# Mutations in a minibinder against ribonuclease VapC

The target was ribonuclease VapC from Actinomycetota.

Target sequence: MLLADVNLFIYAHRPESPRFDEHKTWLTDALSGDEPFGISEQILSGFLRIVTNHRVFRDPTPPDVALDFCQTVLTAPSAVRIRPGREHWRIFENLCRELGARGNVIPDAFLAAMAIEVGATFITTDAGFARFPGLRWRRPFDTNPGRR

Starting binder sequence: LTKEEKRARLERKADALIREVRNGEVHGLARAIFMFLDSLEPDDDDWDVRELYPALKKAVAEAEEKDEREIKERRRRGLPPPR

Co-folded model of the target and the binder:
């Protein structure tokens, strides 16, 4: 099972995002692939808050267009709704206590616990998620190494 | 506050956030955007939003490239995780 960070939806939605075509292709393929794609409504709510916001974008996505994008994600062939379950709070609390988590690490620990509870691989470009014990995570695709 | 003073306050918030992203204290575009939005005062104007997103996405992309370069360098030197 996959669970994608909110950034992946933004990068696949806004054409001016870094590597937009690659993120869009990745998301399209993942949503129709063989592996279940976990969808968190909380993550989609965060996506909506950002892409419709005139304080963030000169030309924000119209609300009905952003909602249509979410509907496409929610109804995709591989989509599986994910919410915090019975074990989520215990996992989240253990992560926070082990790391001495505070401030901005708290929301990340919450997402990590959600992925751990359902056995998902968390897909993100943020290497800071490597800090969470028991979390399987990776980037959506290789960045261009261009060298070595 | 005057229109210019509100703009200056908003620019200081944006500059501080971009610095935190470059320093690796804030990770990811969405987190940076949430922190910016949460920092707004009720009287912060809907003044020209061009100033944030282009600079912020550039800073995030640079930080992510730096992180990835460091990971690959560790691997090249025989330091196993992460891959």
């Amino acid at each position: 099972m996959l669970l994608a960070d909110v950034n992946l939806f933004i990068y696949a939605h806004r054409p001016e995002s870094p590597r937009f075509d690659e993120h869009k292709t990745w998301l399209t393929d993942a949503l129709s692939g063989d592996e279940p794609f976990g969808i968190s409504e909380q993550i989609l709510s965060g996506f909506l808050r950002i892409v419709t916001n005139h304080r963030v974008f000169r030309d924000p996505t119209p609300p009905d267009v952003a909602l249509d994008f979410c509907q496409t994600v929610l109804t995709a062939p591989s989509a599986v709704r994910i919410r915090p379950g019975r074990e989520h709070w215990r996992i989240f609390e253990n992560l926070c206590r082990e790391l001495g988590a505070r401030g901005n690490v708290i929301p990340d620990a919450f997402l990590a616990a959600m992925a751990i509870e359902v056995g998902a691989t968390f897909i993100t470009t943020d290497a800071g998620f490597a800090r969470f014990p028991g979390l399987r995570w990776r980037r959506p695709f290789d960045t261009n190494p261009g060298r070595r | 506050l005057t229109k210019e003073e509100k703009r200056a306050r908003l620019e200081r918030k944006a500059d501080a956030l971009i610095r935190e992203v470059r320093n690796g204290e804030v990770h990811g575009l969405a987190r940076a955007i949430f922190m910016f939005l949460d920092s707004l005062e009720p009287d912060d104007d809907d003044w020209d939003v061009r100033e944030l997103y282009p600079a912020l996405k550039k800073a995030v992309a640079e930080a992510e490239e730096k992180d990835e370069r460091e990971i690959k360098e560790r691997r090249r030197r025989g330091l196993p995780p992460p891959r």

All structures and binding changes described here were predicted by computation, and none was measured.

## p.Arg31Ile/p.Asp46Trp

Due to p.Arg31Ile/p.Asp46Trp, the predicted interaction was undermined, and the starting design remained the incumbent. In binder helix 2, Arg31 had formed a salt bridge with target Asp108 and a hydrogen bond to the backbone of target Asn104. Asp46, in binder helix 3, had only grazed target His54 and Arg55. The variant could not be placed reliably. Losing the arginine was a plausible cause, but neither mutation was tested alone.

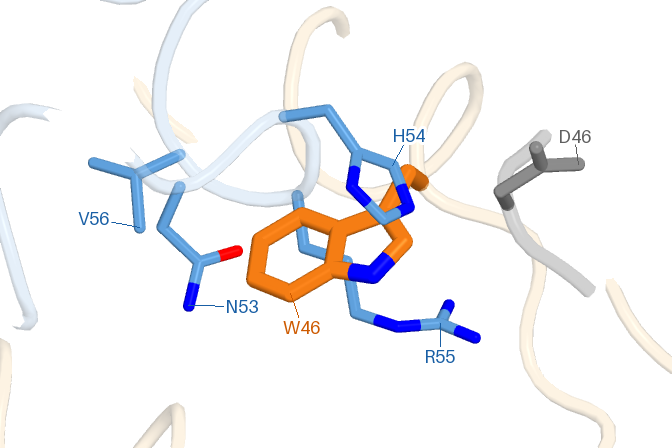
Binder p.Asp46Trp, laid onto the earlier pose, with the old side chain gray, the new one orange and target Asn53 to Val56 blue. Only one of the repeated predictions is pictured each time, with dashes for its possible hydrogen bonds; the description keeps to bonds found in a majority of the models.

## p.Ile33Lys

According to the prediction, p.Ile33Lys made the binder worse at holding the target, and it was dropped. The helix 2 isoleucine had rested against target Ile50 and Val56. No dependable binding geometry emerged for the lysine variant, perhaps because a charge is costly to bury against nonpolar side chains.

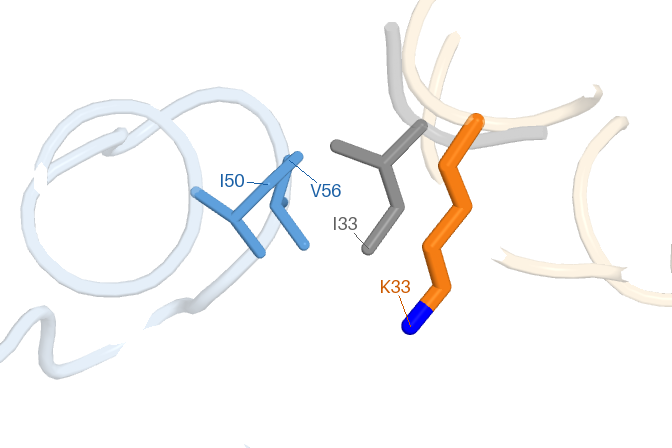
Binder p.Ile33Lys beside target Ile50 and Val56.

## p.Ile71Asp

Applied to the incumbent, p.Ile71Asp strongly favored predicted binding and was carried forward. In helix 3, the isoleucine had touched target Ala127, whereas the aspartate lay against target Arg139 and formed a salt bridge with it. This charge pairing probably drove the gain, although contacts elsewhere also changed, with binder Arg50 reaching target Phe57 and binder Glu64 settling against target Tyr11.

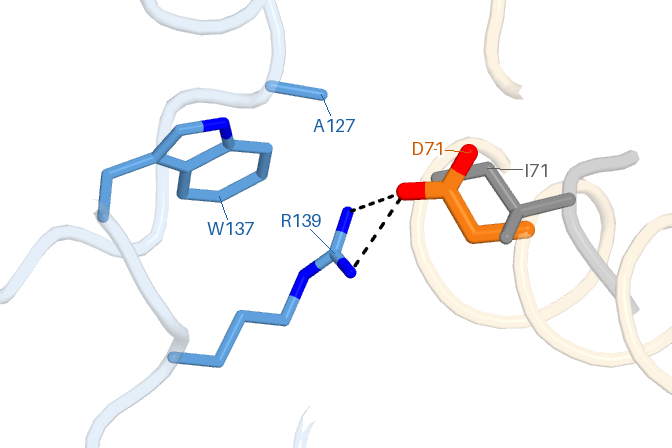
Binder p.Ile71Asp with target Ala127, Trp137 and Arg139.

## p.Leu40Pro

Carrying p.Leu40Pro, the binder was predicted to bind far worse than the incumbent, which was kept. The loop leucine had leaned on target Arg55, but proline found no lasting partner. Despite some new contacts, hydrogen bonds from binder His27 to target Asp126 and from the binder Leu29 backbone to target Asn7 disappeared. Proline's restricted backbone may have altered how the neighboring helices sat.

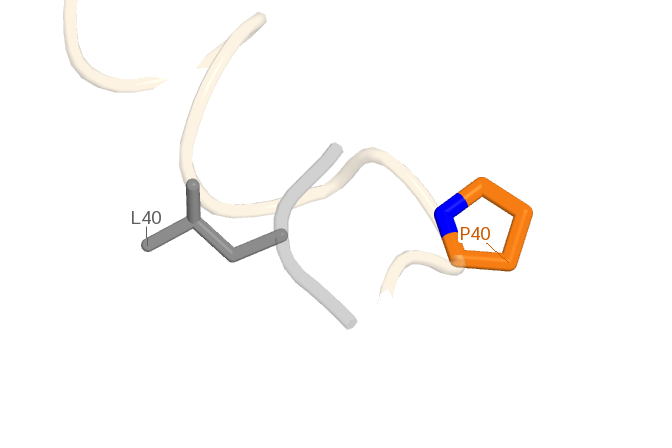
Binder p.Leu40Pro, with the old binder laid onto the new pose and no target residue near enough to draw.

## p.Ala30Gln

When p.Ala30Gln was applied, computed binding went down sharply, and the mutation was discarded. This helix 2 position kept its backbone hydrogen bond to target Asn7, and glutamine added contacts with target Val6 and Ile50. However, nearby binder His27 and Leu29 lost their hydrogen bonds to the target, suggesting that the longer polar side chain crowded a close fit.

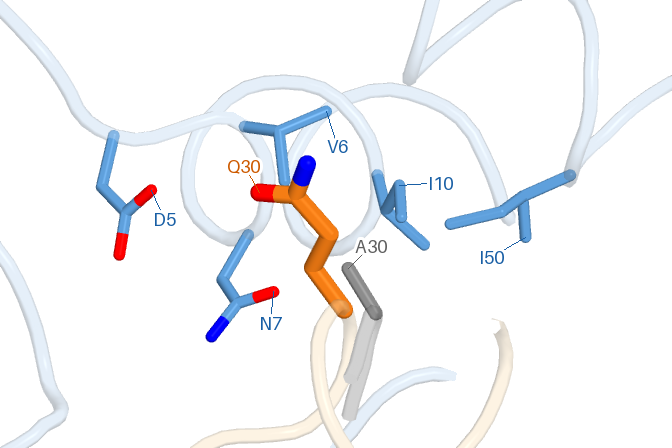
Binder p.Ala30Gln among target Val6, Asn7, Ile10 and Ile50.

## p.Ile33Asn

The mutation p.Ile33Asn seemed to leave predicted affinity intact, and the incumbent stayed. Asparagine touched target Ile50 as isoleucine had. Binder His27 and Leu29 lost hydrogen bonds, but new contacts, including binder Phe36 against target Val56, may have compensated. A compact neutral residue thus appeared more acceptable here than lysine, although the two were tested in different backgrounds.

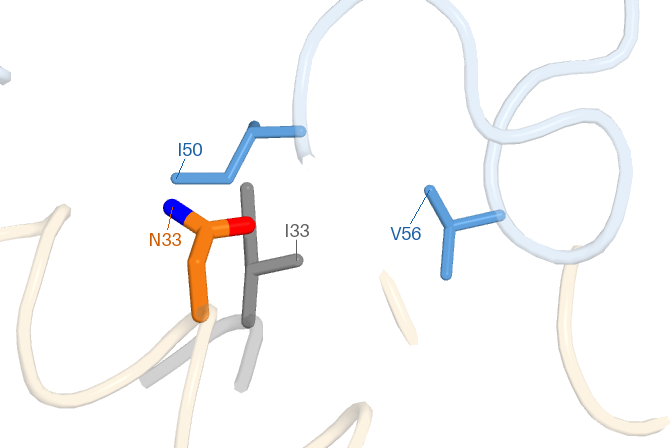
Binder p.Ile33Asn beside target Ile50 and Val56.

## p.Ala30Ser

Due to p.Ala30Ser, the modelled interaction was weakened, so alanine was retained. Serine preserved the backbone hydrogen bond to target Asn7 and also bonded to that residue through its side chain, so the contacts did not explain the decline. Together with the glutamine result, it suggested a preference for a small, nonpolar side chain.

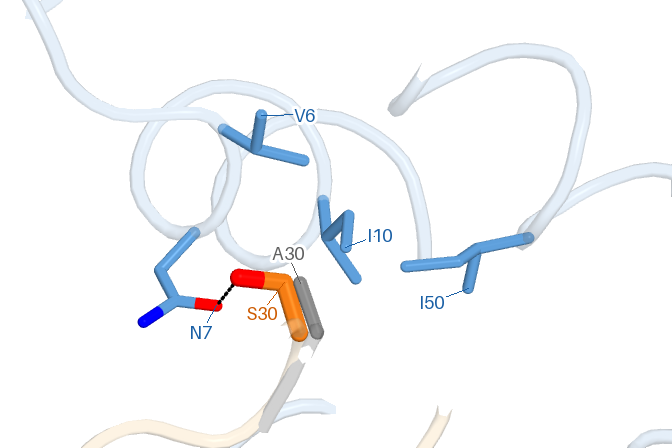
Binder p.Ala30Ser with target Val6, Asn7, Ile10 and Ile50.

## p.Glu64Phe

According to the prediction, p.Glu64Phe made the binder much worse at holding the target, and it was rejected. The helix 3 glutamate had hydrogen-bonded to target Tyr11 and Thr125, while the variant's position on the target was uncertain. A phenyl ring cannot replace a carboxylate as a partner for hydroxyl groups, which probably accounted for the loss.

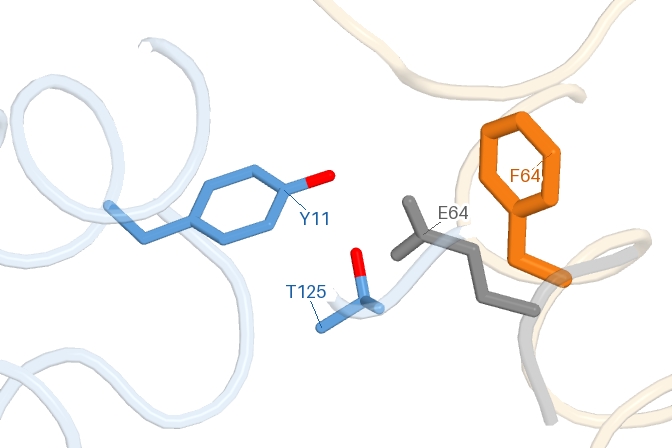
Binder p.Glu64Phe, laid onto the earlier pose, with target Tyr11 and Thr125.

## p.Phe34Asn

Applied to the incumbent, p.Phe34Asn favored computed binding and was adopted. The helix 2 phenylalanine had lain against target Gly46, Arg49 and Ile50. Asparagine gave up that packing and formed a hydrogen bond with target Arg49. A small polar partner apparently suited the arginine better than a bulky ring did.

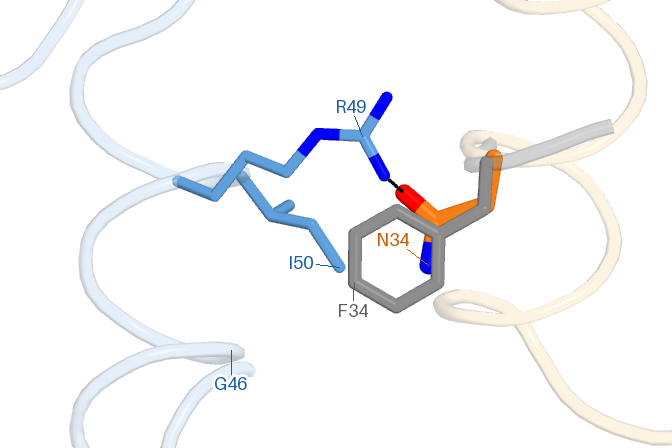
Binder p.Phe34Asn facing target Gly46, Arg49 and Ile50.

## p.Glu68Pro

Carrying p.Glu68Pro, the binder was expected to bind far worse than the incumbent and was set aside. The glutamate had formed a salt bridge with target Arg19 and rested against target Arg139. Proline held neither contact, the binder shifted, and binder Arg75 lost its salt bridge to target Asp142. Because proline lacks a backbone amide hydrogen, distortion of helix 3 may have compounded the loss of charge.

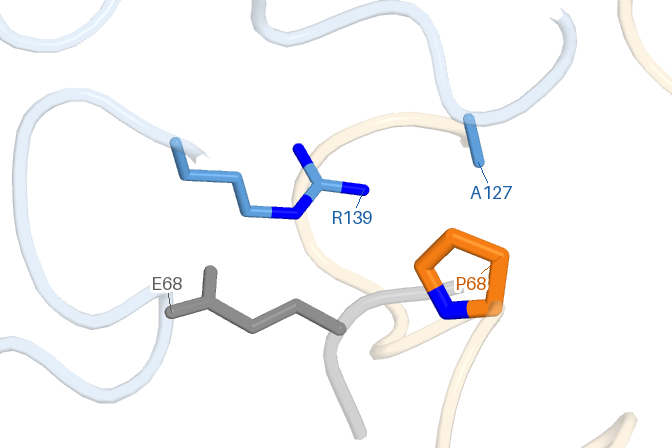
Binder p.Glu68Pro near target Ala127 and Arg139, with the old binder laid onto the new pose.

## p.Asp67Pro

When p.Asp67Pro was applied, predicted binding fell steeply, and the incumbent stood. The aspartate had only brushed target Ala127 and Arg139, and proline still brushed the latter. Farther along helix 3, however, binder Arg75 again lost its salt bridge to target Asp142. With so little direct contact at stake, a disturbed helix was the likelier explanation.

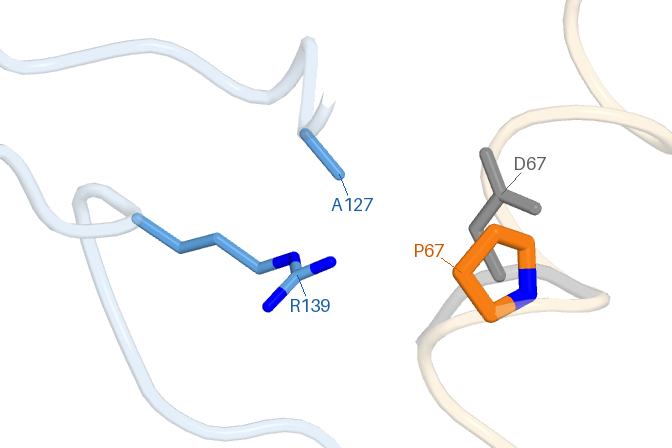
Binder p.Asp67Pro near target Ala127 and Arg139.

## p.Arg75Tyr

The mutation p.Arg75Tyr appeared to leave modelled affinity about the same and was not kept. In helix 3, the arginine had paired with target Asp142 but also sat near the positive charge of target Arg139. Tyrosine instead lay along target Pro145, Gly146 and Arg147. Giving up both an attraction and a repulsion for new packing may have been an even trade.

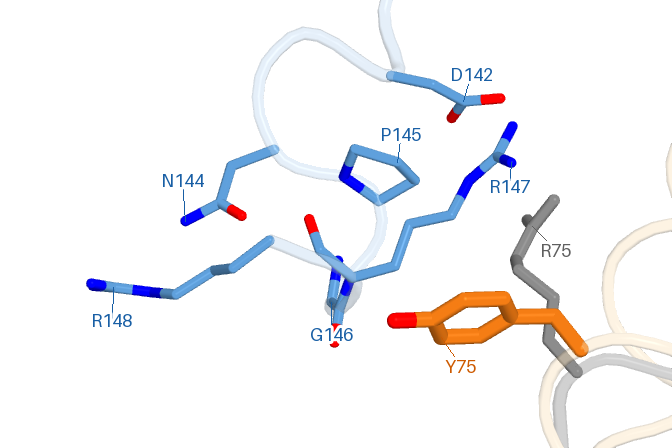
Binder p.Arg75Tyr with target Asp142 and Asn144 to Arg148.

## p.Leu29Trp

Due to p.Leu29Trp, the predicted interaction was severely undermined, and leucine stayed. In helix 2, leucine had touched target Tyr11 while its backbone hydrogen-bonded to target Asn7. Tryptophan spread across target Ile10, Tyr11, Ser17 and Phe57, but the backbone bond vanished and binder Tyr53 lost contact with target Phe57. The large ring seemed to make room for itself at the expense of existing interactions.

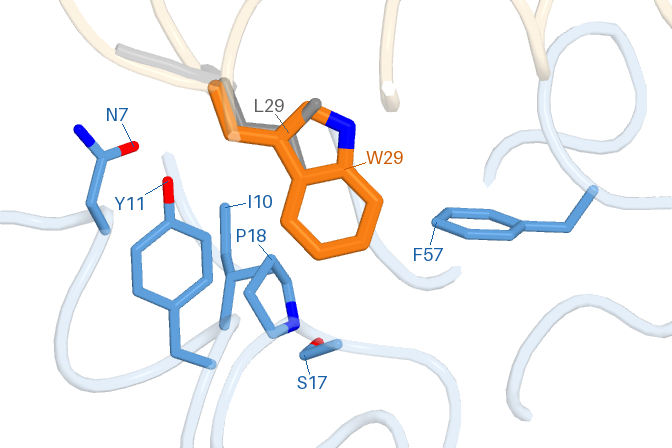
Binder p.Leu29Trp among target Asn7, Ile10, Tyr11, Ser17 and Phe57.

## p.Leu37Phe/p.Arg50Val

According to the prediction, p.Leu37Phe/p.Arg50Val loosened the binder's hold, and neither mutation was retained. In binder helix 2, Phe37 kept leucine's contacts with target Asn53 and Val56 and added target Arg55, which binder Leu40 no longer touched. In binder helix 3, Val50 still met target Arg58 but lost arginine's packing on target Phe57 and its hydrogen bond to the target His54 backbone. Either mutation, or both, could have been responsible.

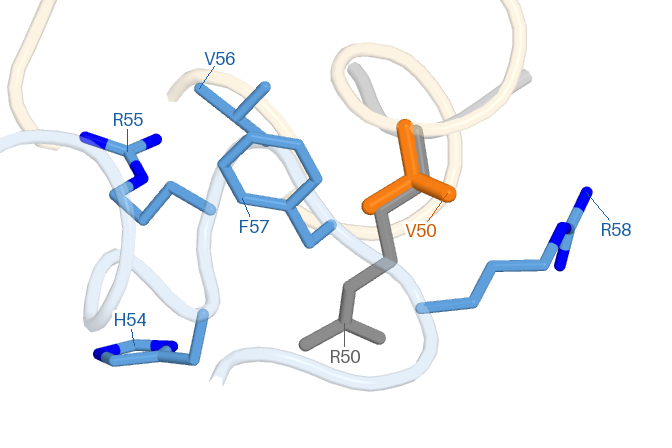
Binder p.Arg50Val beside the target loop from His54 to Arg58.

## p.His27Arg/p.Trp47Glu

Applied to the incumbent, p.His27Arg/p.Trp47Glu favored predicted binding, and both mutations were carried forward. At binder loop position 27, a hydrogen bond to target Asp126 became a salt bridge. At position 47 in helix 3, packing against target Arg58 likewise gave way to a salt bridge. Binder Lys57 also gained a hydrogen bond to the target Glu16 backbone. Better charge matching probably helped, but the separate contributions remained unknown.

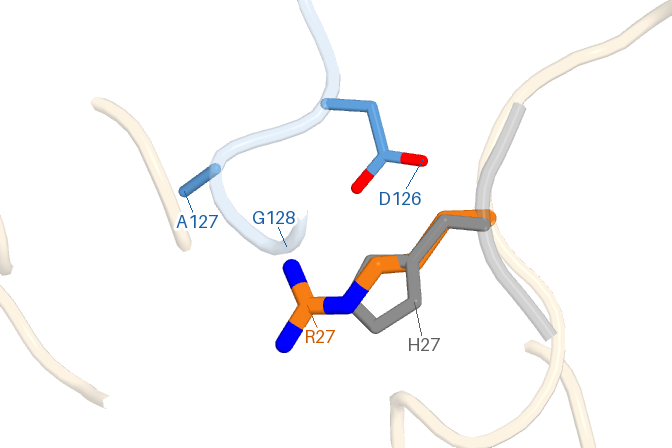
Binder p.His27Arg with target Asp126, Ala127 and Gly128.

## p.Tyr53Met

Carrying p.Tyr53Met, the binder was predicted to bind better than the incumbent and replaced it. The helix 3 tyrosine had contacted target Val56 and Phe57, whereas methionine touched only the valine. Binder Ile33 gained contact with target Val56, and binder Leu37 and Val49 with target Arg55, while losses included the hydrogen bonds from binder Leu29 and Asn34. The flexible side chain may have let the helices settle against this target loop.

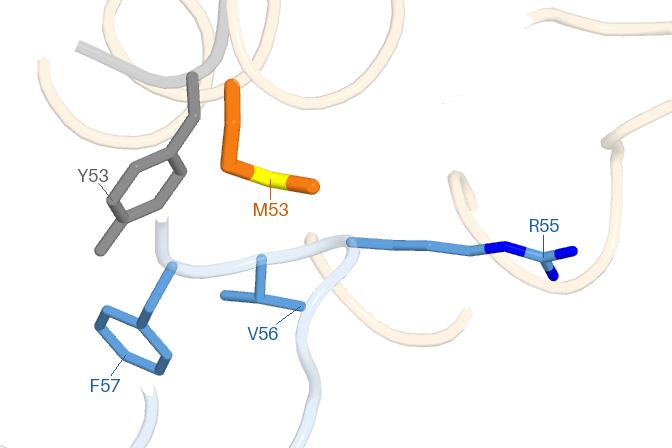
Binder p.Tyr53Met beside target Arg55, Val56 and Phe57.

## p.Leu29Thr

When p.Leu29Thr was applied, computed binding stayed roughly flat, and the incumbent was unchanged. Threonine maintained leucine's contact with target Tyr11 and added a hydrogen bond to it, while binder Lys57 lost one to the target Val56 backbone. Set beside the tryptophan result, this suggested that position 29 tolerated polarity more readily than bulk.

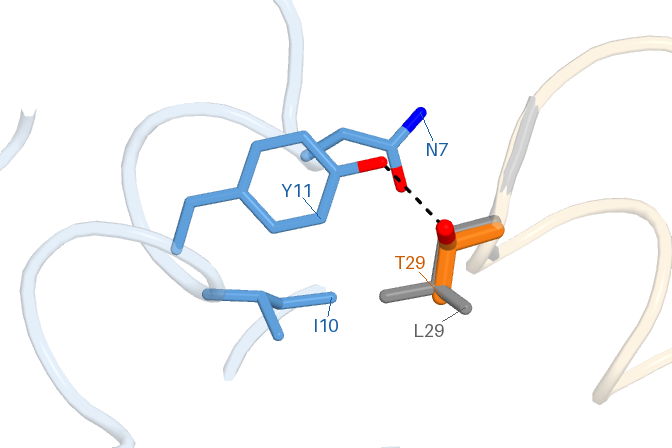
Binder p.Leu29Thr with target Asn7, Ile10 and Tyr11.

## The best design and the target's preferences

The best design combined p.His27Arg/p.Phe34Asn/p.Trp47Glu/p.Tyr53Met/p.Ile71Asp. Its interface was modelled with confidence, and it was predicted to bind far better than the starting design.

Final binder sequence: LTKEEKRARLERKADALIREVRNGEVRGLARAINMFLDSLEPDDDDEDVRELMPALKKAVAEAEEKDEREDKERRRRGLPPPR

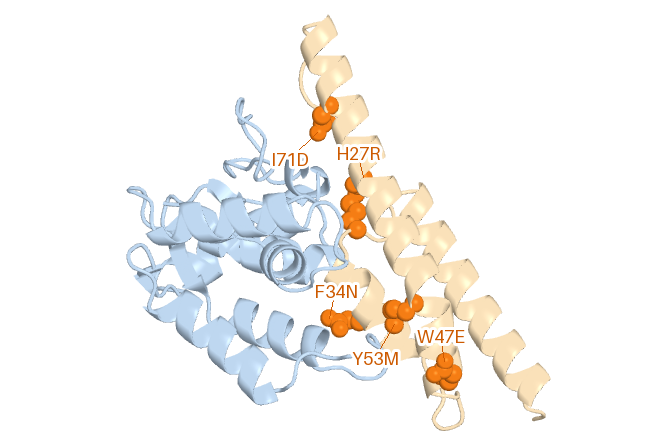
The final complex, with the target pale blue, the binder pale orange and side chains that differ from the start as orange spheres.

The predictions favored acidic binder residues facing the target's arginines. Binder Asp71 opposite target Arg139 was the clearest case, and binder Asp38, Asp46, Glu47 and Glu68 paired with target Arg49, Arg55, Arg58 and Arg19, respectively. Conversely, binder Arg27 and Arg31 faced target Asp126 and Asp108, although only the latter pair remained a salt bridge in the final model. Binder position 64 appeared to need a hydrogen-bonding side chain for target Tyr11 and Thr125.

Around target Asn7, Tyr11, Ile50 and Val56, the predictions favored binder side chains of modest size: leucine or threonine at 29, alanine at 30, isoleucine or asparagine at 33, asparagine at 34 and methionine at 53. They disfavored tryptophan at 29 and glutamine or serine at 30, even though these added contacts, as well as lysine at 33, phenylalanine at 64, and proline at loop position 40 or helix positions 67 and 68.